# Fitting a minibinder to the helices of a DUF1844 protein

The site on this DUF1844 domain-containing protein from Actinomycetota posed a mixed chemical problem: its helices placed nonpolar side chains beside charged and amide groups. A binder had to cover the former without burying the latter unpaired.

Target: MTTADSHPFSTGPEPDDSQLEESMEALAEARRRLAEVPAEVVVVNHAMGLYELAAIHLTASPPDLAAAALSIDALACLVDGLGDRLGPDAAVLGDALSNIRLAFVQIKG

Starting 66-residue minibinder: SEKEIKRIILKGYLKLAKAYKKSKKKFIKEFKEKYGDDAEKELEIEVFIIFAPFRGSKELINILKN

Structure prediction before any mutation:
């Protein structure tokens, strides 16, 4: 419940300390809920981000082949190293890896 | 050609975007079953953090199409 309508942030009774504690408790609760997320969901999302990063570097003007190669190799490590531990999206990540490798090779010459 | 290279990248990118949307929808559905129908609103930041590493950038899609 908010106090009276005179709320610049610093005018309510002890709003800074209480607000900080409430924010830390809310963050702690969010962390607990995030820990319940299956890890492969998060890992797959990071792998998809590596594809996106590689695509960004391959389409730069001029292309940044070193950054793209690093991104592709990181993606390959996850796909090859984890396999079916990536869950139901493992196959689509493998297909994507093949596509970005083909694009890399065609740009490199 | 540059156009063919962009098409190859785009094809893989769109497959990932489709898989991402399916995974996000499934996660949100399961989250609502556990925490109630208002959970998505109250946990919007947590859901964003989980799925932020891949955004399916419209800017990148436009670059790849042109």
């Amino acid at each position: 419940m908010t106090t009276a309508d005179s709320h610049p942030f610093s005018t309510g009774p002890e709003p800074d300390d209480s607000q900080l504690e409430e924010s830390m408790e809310a963050l702690a609760e969010a962390r607990r809920r995030l820990a319940e997320v299956p890890a492969e969901v998060v890992v797959v999302n990071h792998a998809m981000g590596l594809y996106e990063l590689a695509a960004i570097h391959l389409t730069a003007s001029p292309p940044d082949l070193a950054a793209a190669a690093l991104s592709i190799d990181a993606l390959a490590c996850l796909v090859d190293g984890l396999g079916d531990r990536l869950g139901p999206d493992a196959a689509v990540l493998g297909d994507a890896l093949s596509n970005i490798r083909l694009a890399f090779v065609q740009i490199k010459g | 050609s540059e156009k063919e290279i962009k098409r190859i990248i785009l094809k893989g990118y769109l497959k990932l975007a489709k898989a991402y949307k399916k995974s996000k929808k499934k996660f949100i559905k399961e989250f609502k079953e556990k925490y109630g129908d208002d959970a998505e609103k109250e946990l919007e930041i947590e859901v964003f953090i989980i799925f932020a590493p891949f955004r399916g950038s419209k800017e990148l899609i436009n670059i790849l199409k042109n």

Every structure, gain, loss and tie described here came from computation, not measurement. Each mutant was made from the best design so far, the parent sequence, and compared with it. Residues belong to the binder unless marked as the target's.

## Helix 1 and the loop after helix 2

F27Y+Y35W+L64T changed F27, which lay against target V37; Y35, which touched target R33 and hydrogen-bonded to target E36; and L64, which grazed target T59. The mutant underperformed in silico and was dropped. W35 kept the arginine contact but lost the hydrogen bond, and Y13 lost its bond to target E52. Both losses may have contributed.

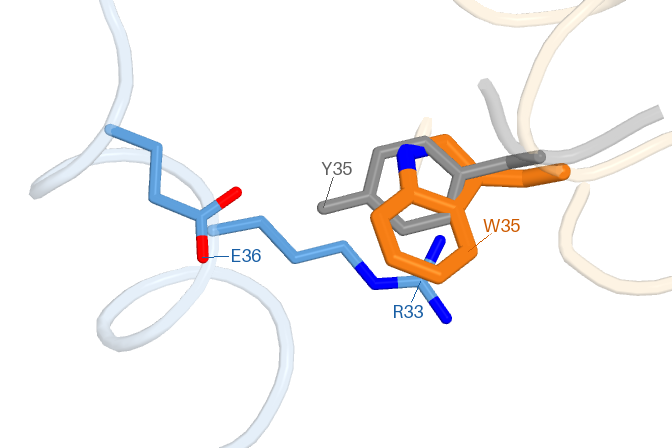
Y35W beside target R33 and E36, with the old side chain gray, the new one orange and target residues blue. Here and below, any dashes link polar atoms that lie close in one sampled model; a bond that most other predictions lack is treated as absent in the text.

Y13L+Y20F+F54A altered three aromatics: Y13 touched target Y51 and E52, Y20 skimmed target N45 and M48, and F54 covered target M48, G49 and E52. The modelled interface deteriorated, so the parent sequence stayed. F20 packed more closely, but L13 lacked tyrosine's hydrogen bond to target E52 and A54 reached only target M48, probably outweighing that gain.

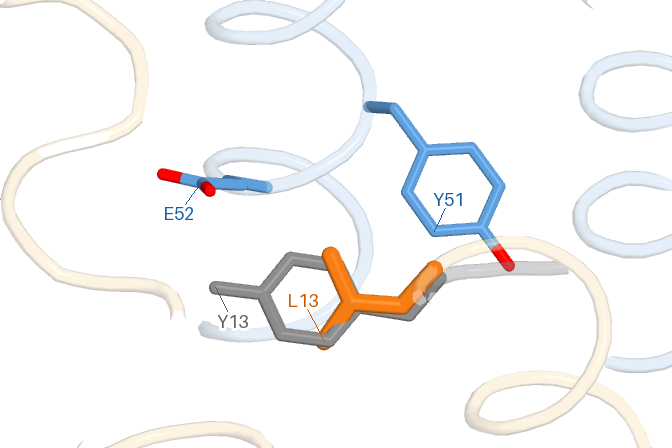
Y13L with target Y51 and E52.

## Helix 2 and its surroundings

Before F31H+K41E+E46L, F31 brushed target R33, K41 had no lasting partner, and E46 lay against target A30 and L34. The mutant outperformed in silico and became the parent sequence. H31 hydrogen-bonded to target R33, E41 met target A26, and L46 covered target A30, R33 and L34; E42 also joined in. Replacing a carboxylate on a nonpolar patch plausibly helped, although that mutation was not isolated.

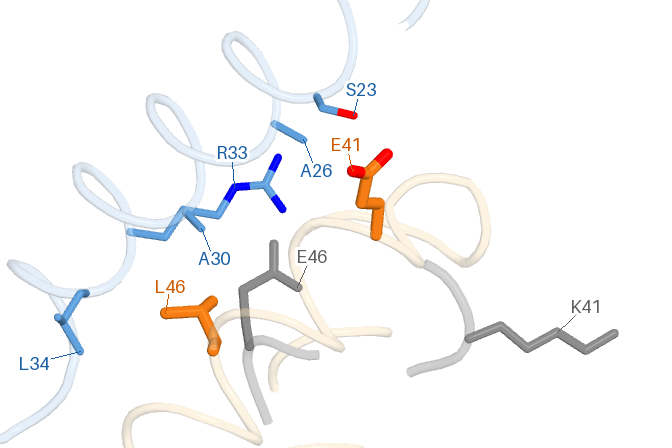
E46L and K41E with target S23, A26, A30, R33 and L34.

In A52G+R55L+I61L, only R55 had a steady contact, a backbone hydrogen bond with target E52. The modelled interface improved, and all three mutations were kept. L55 preserved that bond, G56 regained one to the same glutamate, and K15 formed a salt bridge with target D95. G52 and L61 made no lasting contact, so the benefit may have been indirect, perhaps through loop geometry.

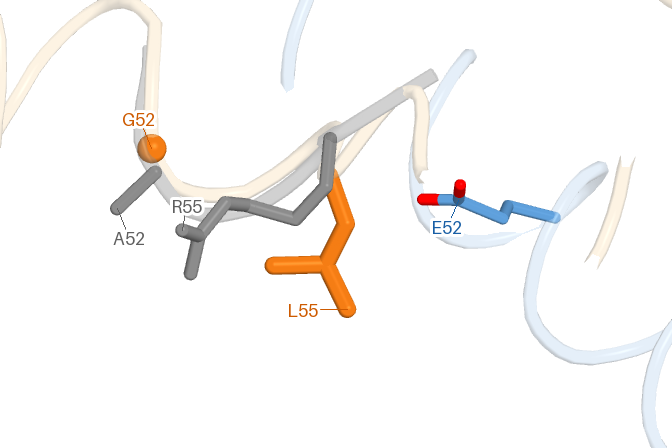
R55L and A52G with target E52.

## The face of helix 1

I9V+G12I+K15M changed I9, nestled among target Y51, A55, L58, I100 and A103; G12, which grazed target Y51, A96 and N99; and K15, paired with target D95. Predicted to weaken binding, the set was discarded. I12 added packing and M15 reached target V92, but V9 retained only target Y51 and the salt bridge vanished. The added bulk apparently could not compensate.

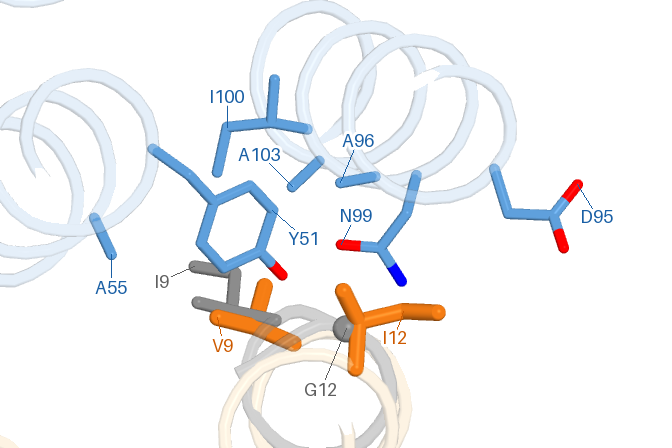
I9V and G12I with target Y51, A55, D95, A96, N99, I100 and A103.

A17K+Y20H replaced an alanine without steady contacts and a tyrosine resting on target M48. This pair outperformed in silico and was carried forward. K17 stayed free and H20 kept the methionine contact, while I50 gained a backbone hydrogen bond with target N45 and F51 reached target V41. The mutated residues' own contacts did not explain the gain.

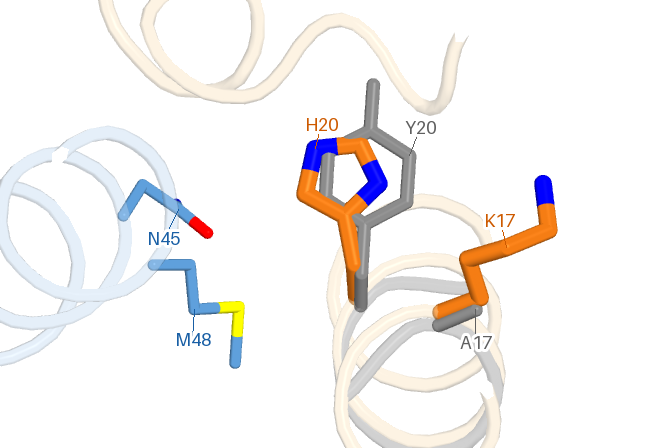
Y20H and A17K with target N45 and M48.

L16I+A19K+F54A involved L16, seated among target M48, Y51, V92, L93 and A96; A19, near target M48, D89 and V92; and F54, over target M48, G49 and E52. The modelled interface deteriorated sharply, and none was retained. K19 formed a salt bridge with target D89, but I16 lost target V92 and L93, and A54 was nearly out of reach. A new charge pair seemed a poor trade for that packing.

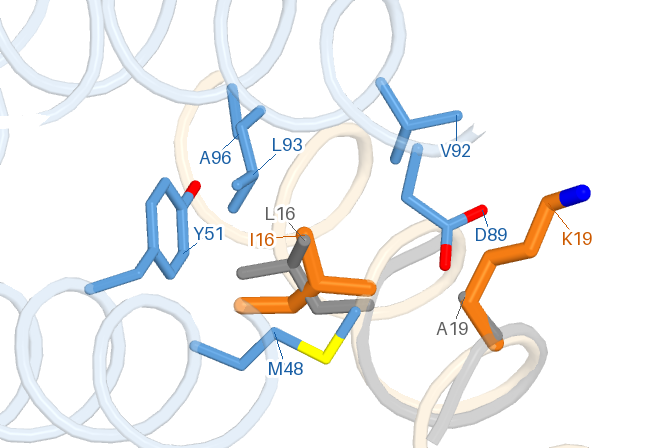
L16I and A19K with target M48, Y51, D89, V92, L93 and A96.

I5V+H31Y changed I5, against target Q106 and I107, and H31, hydrogen-bonded to target R33. Predicted binding was essentially unchanged, and the parent sequence stood. V5 kept both partners and Y31 exchanged the hydrogen bond for packing, suggesting some tolerance at both positions.

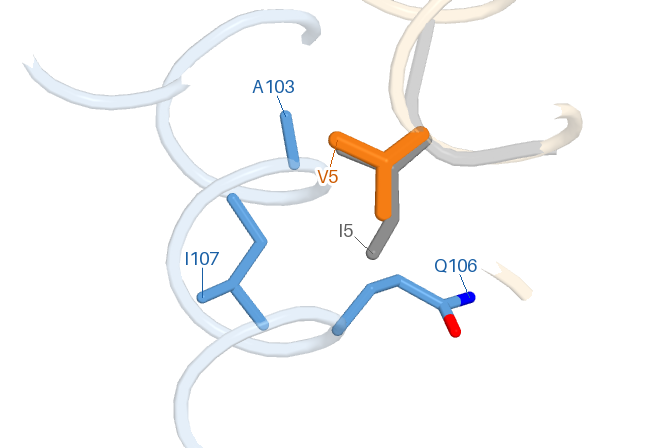
I5V with target A103, Q106 and I107.

## Nonpolar patches and their rims

L46V+S57R shortened the leucine on target A30, R33 and L34 and replaced a serine sharing a backbone hydrogen bond with target E52. The mutant underperformed in silico and was set aside. R57 kept that bond, whereas V46 touched only target A30. Valine probably lacked the reach to span the patch.

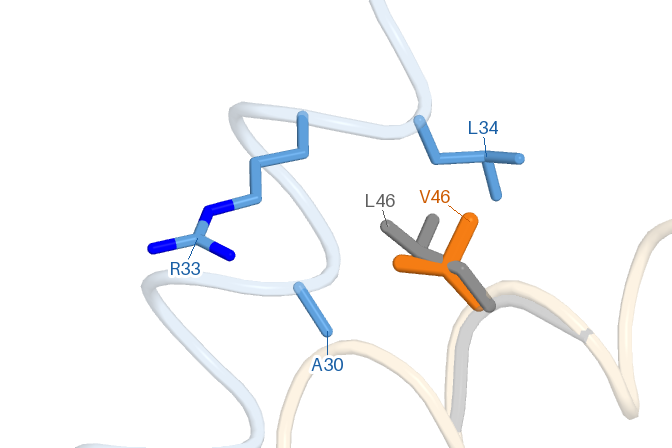
L46V with target A30, R33 and L34.

L16R+L55N+L64S made three leucines polar: L16 in its pocket around target M48 and Y51, L55 with its backbone bond to target E52, and L64 at the edge of target T59. The mutations were predicted to weaken binding and were not kept. N55 retained its bond and S64 had no steady partner, while R16 lost target V92 and L93 and I9 left target Y51. A charge in this nonpolar pocket may have displaced helix 1.

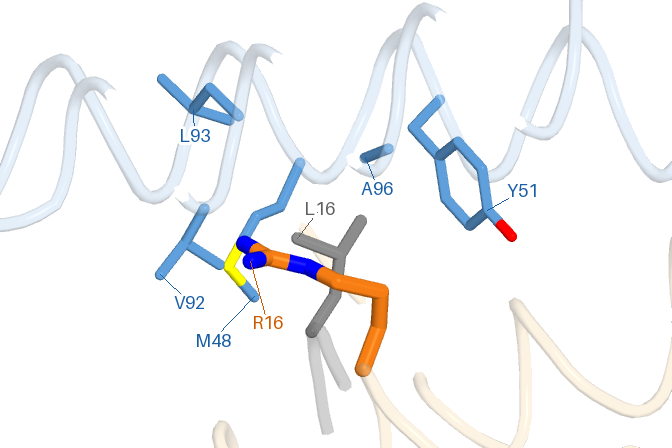
L16R with target M48, Y51, V92, L93 and A96.

L46S+F54L replaced the leucine spanning target A30, R33 and L34 and the ring covering target M48, G49 and E52. It underperformed badly in silico and was rejected. S46 made no stable contact, L54 moved to target L53, and L16 lost target Y51 and V92. Such distant changes suggested that the whole binder had shifted.

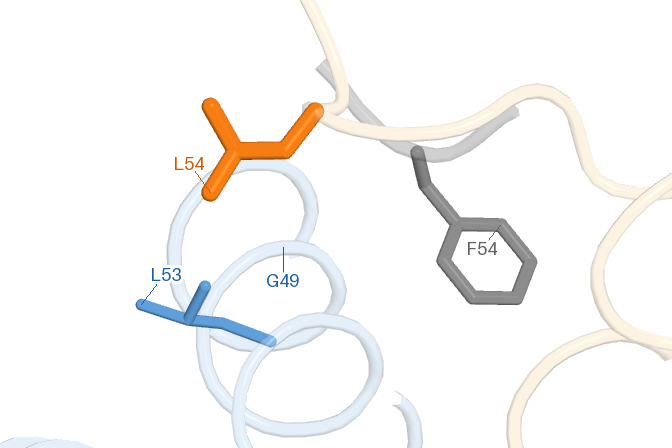
F54L with target G49 and L53, the old binder overlaid on the new pose.

I5S+F27Y revisited I5, on target Q106 and I107, and F27, on target V37. The modelled interface held level, leaving the parent sequence in place. S5 hydrogen-bonded to target Q106 and still touched target I107, while Y27 kept its partner. These positions apparently had room for a hydroxyl.

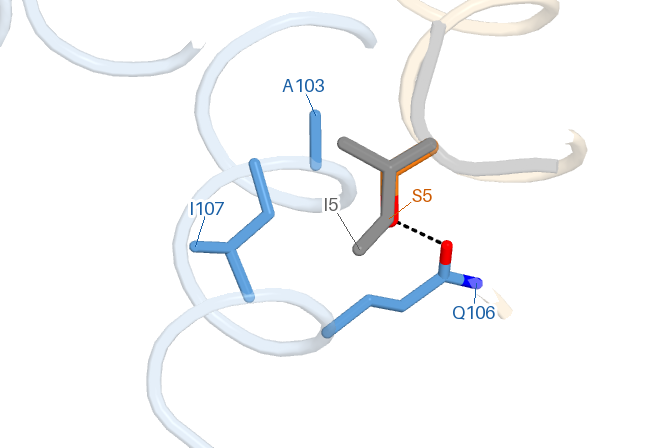
I5S with target A103, Q106 and I107.

Before E41R+F51L+F54L, E41 hydrogen-bonded to target S23 and touched target A26, F51 rested on target V41 and N45, and F54 covered target M48, G49 and E52. Predicted binding weakened greatly, and the mutant was dropped. R41 disengaged, L51 moved to target V42 and H46, and L54 only grazed target L53. Leucines probably could not reproduce the broad, flat faces of the rings.

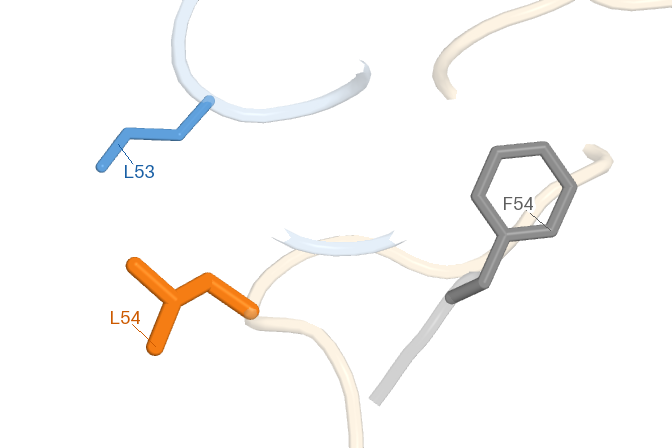
F54L with target L53, the old binder overlaid on the new pose.

## Charged residues and the patch around target N45

E2R+K17A+E41K changed two residues without steady partners, along with E41 at target S23 and A26. It roughly tied in silico and was not adopted. R2 skimmed target T59, A60 and P63, A17 remained free, and K41 kept both of the glutamate's partners. Because two mutations were reversions, K17 and E41 seemed inessential to the earlier gains.

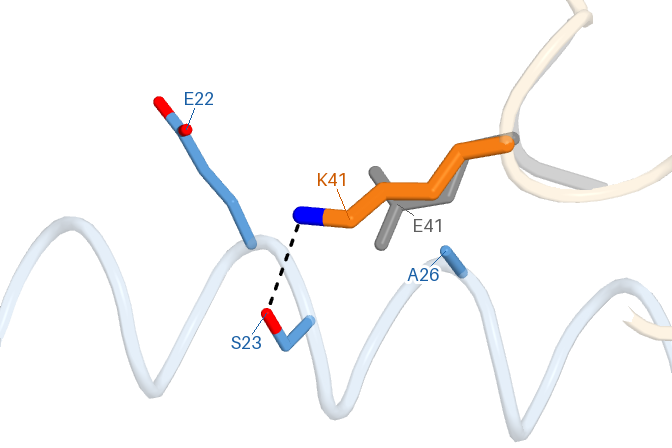
E41K with target E22, S23 and A26.

E42K+I50V+L60M altered E42, against target A26, E29 and R33; I50, against target L34, V37 and V42; and L60, against target A55 and I56. The modelled interface deteriorated severely, so the parent sequence remained. M60 kept its contacts, but K42 put positive charge near target R33, and V50 lost target L34 and V37. Repulsion and reduced packing were both plausible causes.

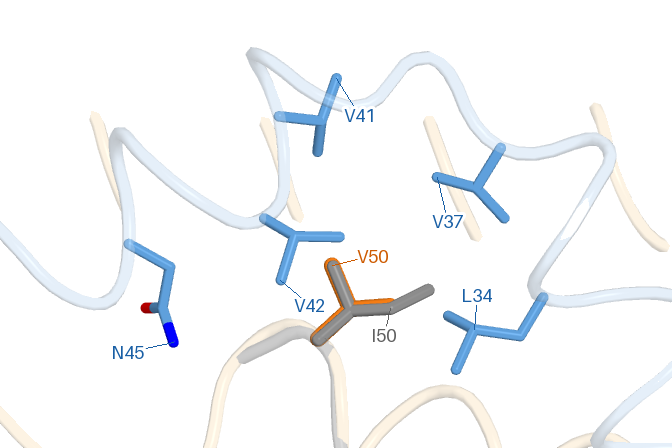
I50V with target L34, V37, V41, V42 and N45.

K15R+F51D+F54L changed K15, by then only brushing target V92 and D95, and the rings on target V41 and N45 and on target M48, G49 and E52. The mutant fell far behind in silico and was discarded. R15 formed a salt bridge with target D95, but D51 held only a backbone bond with target N45, and L54 moved onto that asparagine. Again, a charge pair appeared unable to replace aromatic packing.

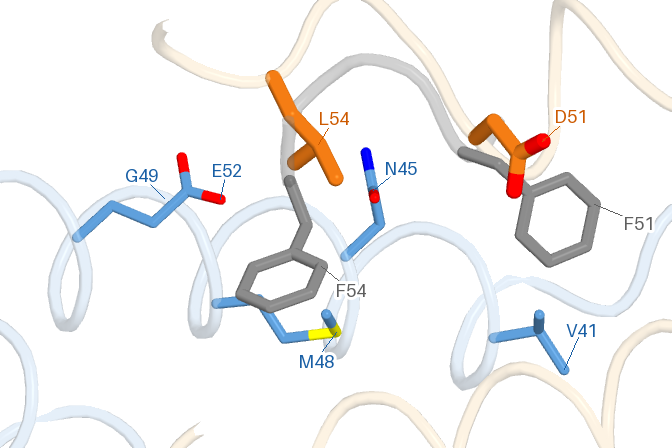
F54L and F51D with target V41, N45, M48, G49 and E52.

L16A+I50V+F51V trimmed L16 in its pocket around target M48 and Y51, I50 on target L34, V37 and V42, and F51 on target V41 and N45. It was predicted to weaken binding greatly and was rejected. A16 packed only against target M48, V50 against target L34 and V51 against target V42, while K34 lost its salt bridge with target E36. The smaller side chains probably left the interface underfilled.

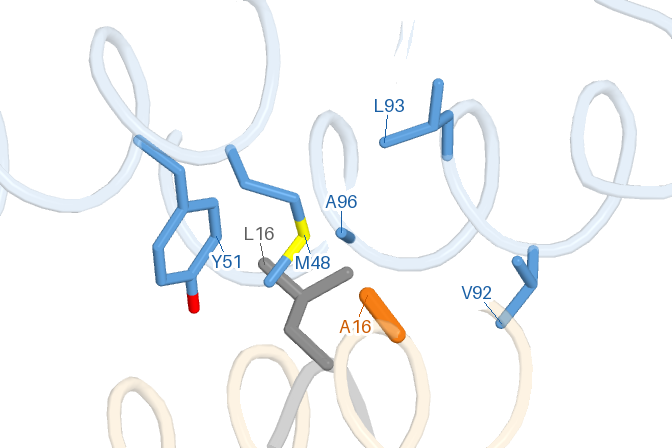
L16A with target M48, Y51, V92, L93 and A96.

## The whole interface

The best design carried A17K+Y20H+F31H+K41E+E46L+A52G+R55L+I61L. It far outperformed the start in silico, and its interface was predicted with confidence.

Final sequence: SEKEIKRIILKGYLKLKKAHKKSKKKFIKEHKEKYGDDAEEELEILVFIIFGPFLGSKELLNILKN

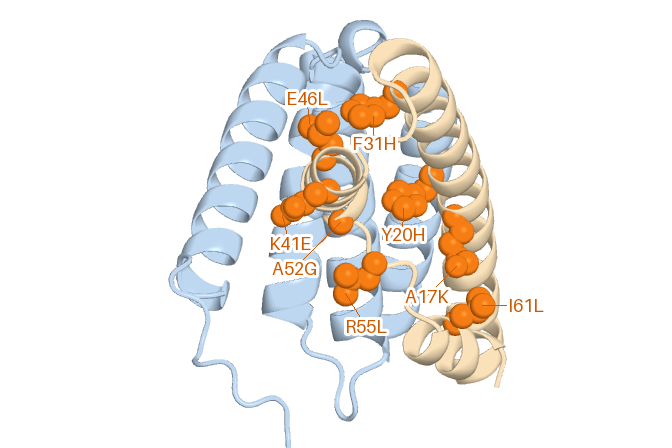
The final complex, with the target pale blue, the binder pale orange and side chains differing from the start as orange spheres.

The predictions favored large nonpolar side chains matched to each patch: I9 and L16 around target Y51, L46 and I50 around target L34, F51 on target V41 and N45, and F54 over target M48 and G49. Because mutations came in groups, these individual roles remained inferences. Polar support came from Y13 and the loop backbone at target E52, K34 and Y35 at target E36, and an acidic residue at 42 near target R33. Binder positions 5, 17, 27, 31 and 41 appeared more permissive.

The predictions disfavored shrinking the nonpolar anchors, making positions 16, 46 or 51 polar, replacing the rings at 51 and 54 with aliphatic groups, and placing positive charge beside target R33. Added salt bridges at the rim did not rescue mutants that had lost central packing.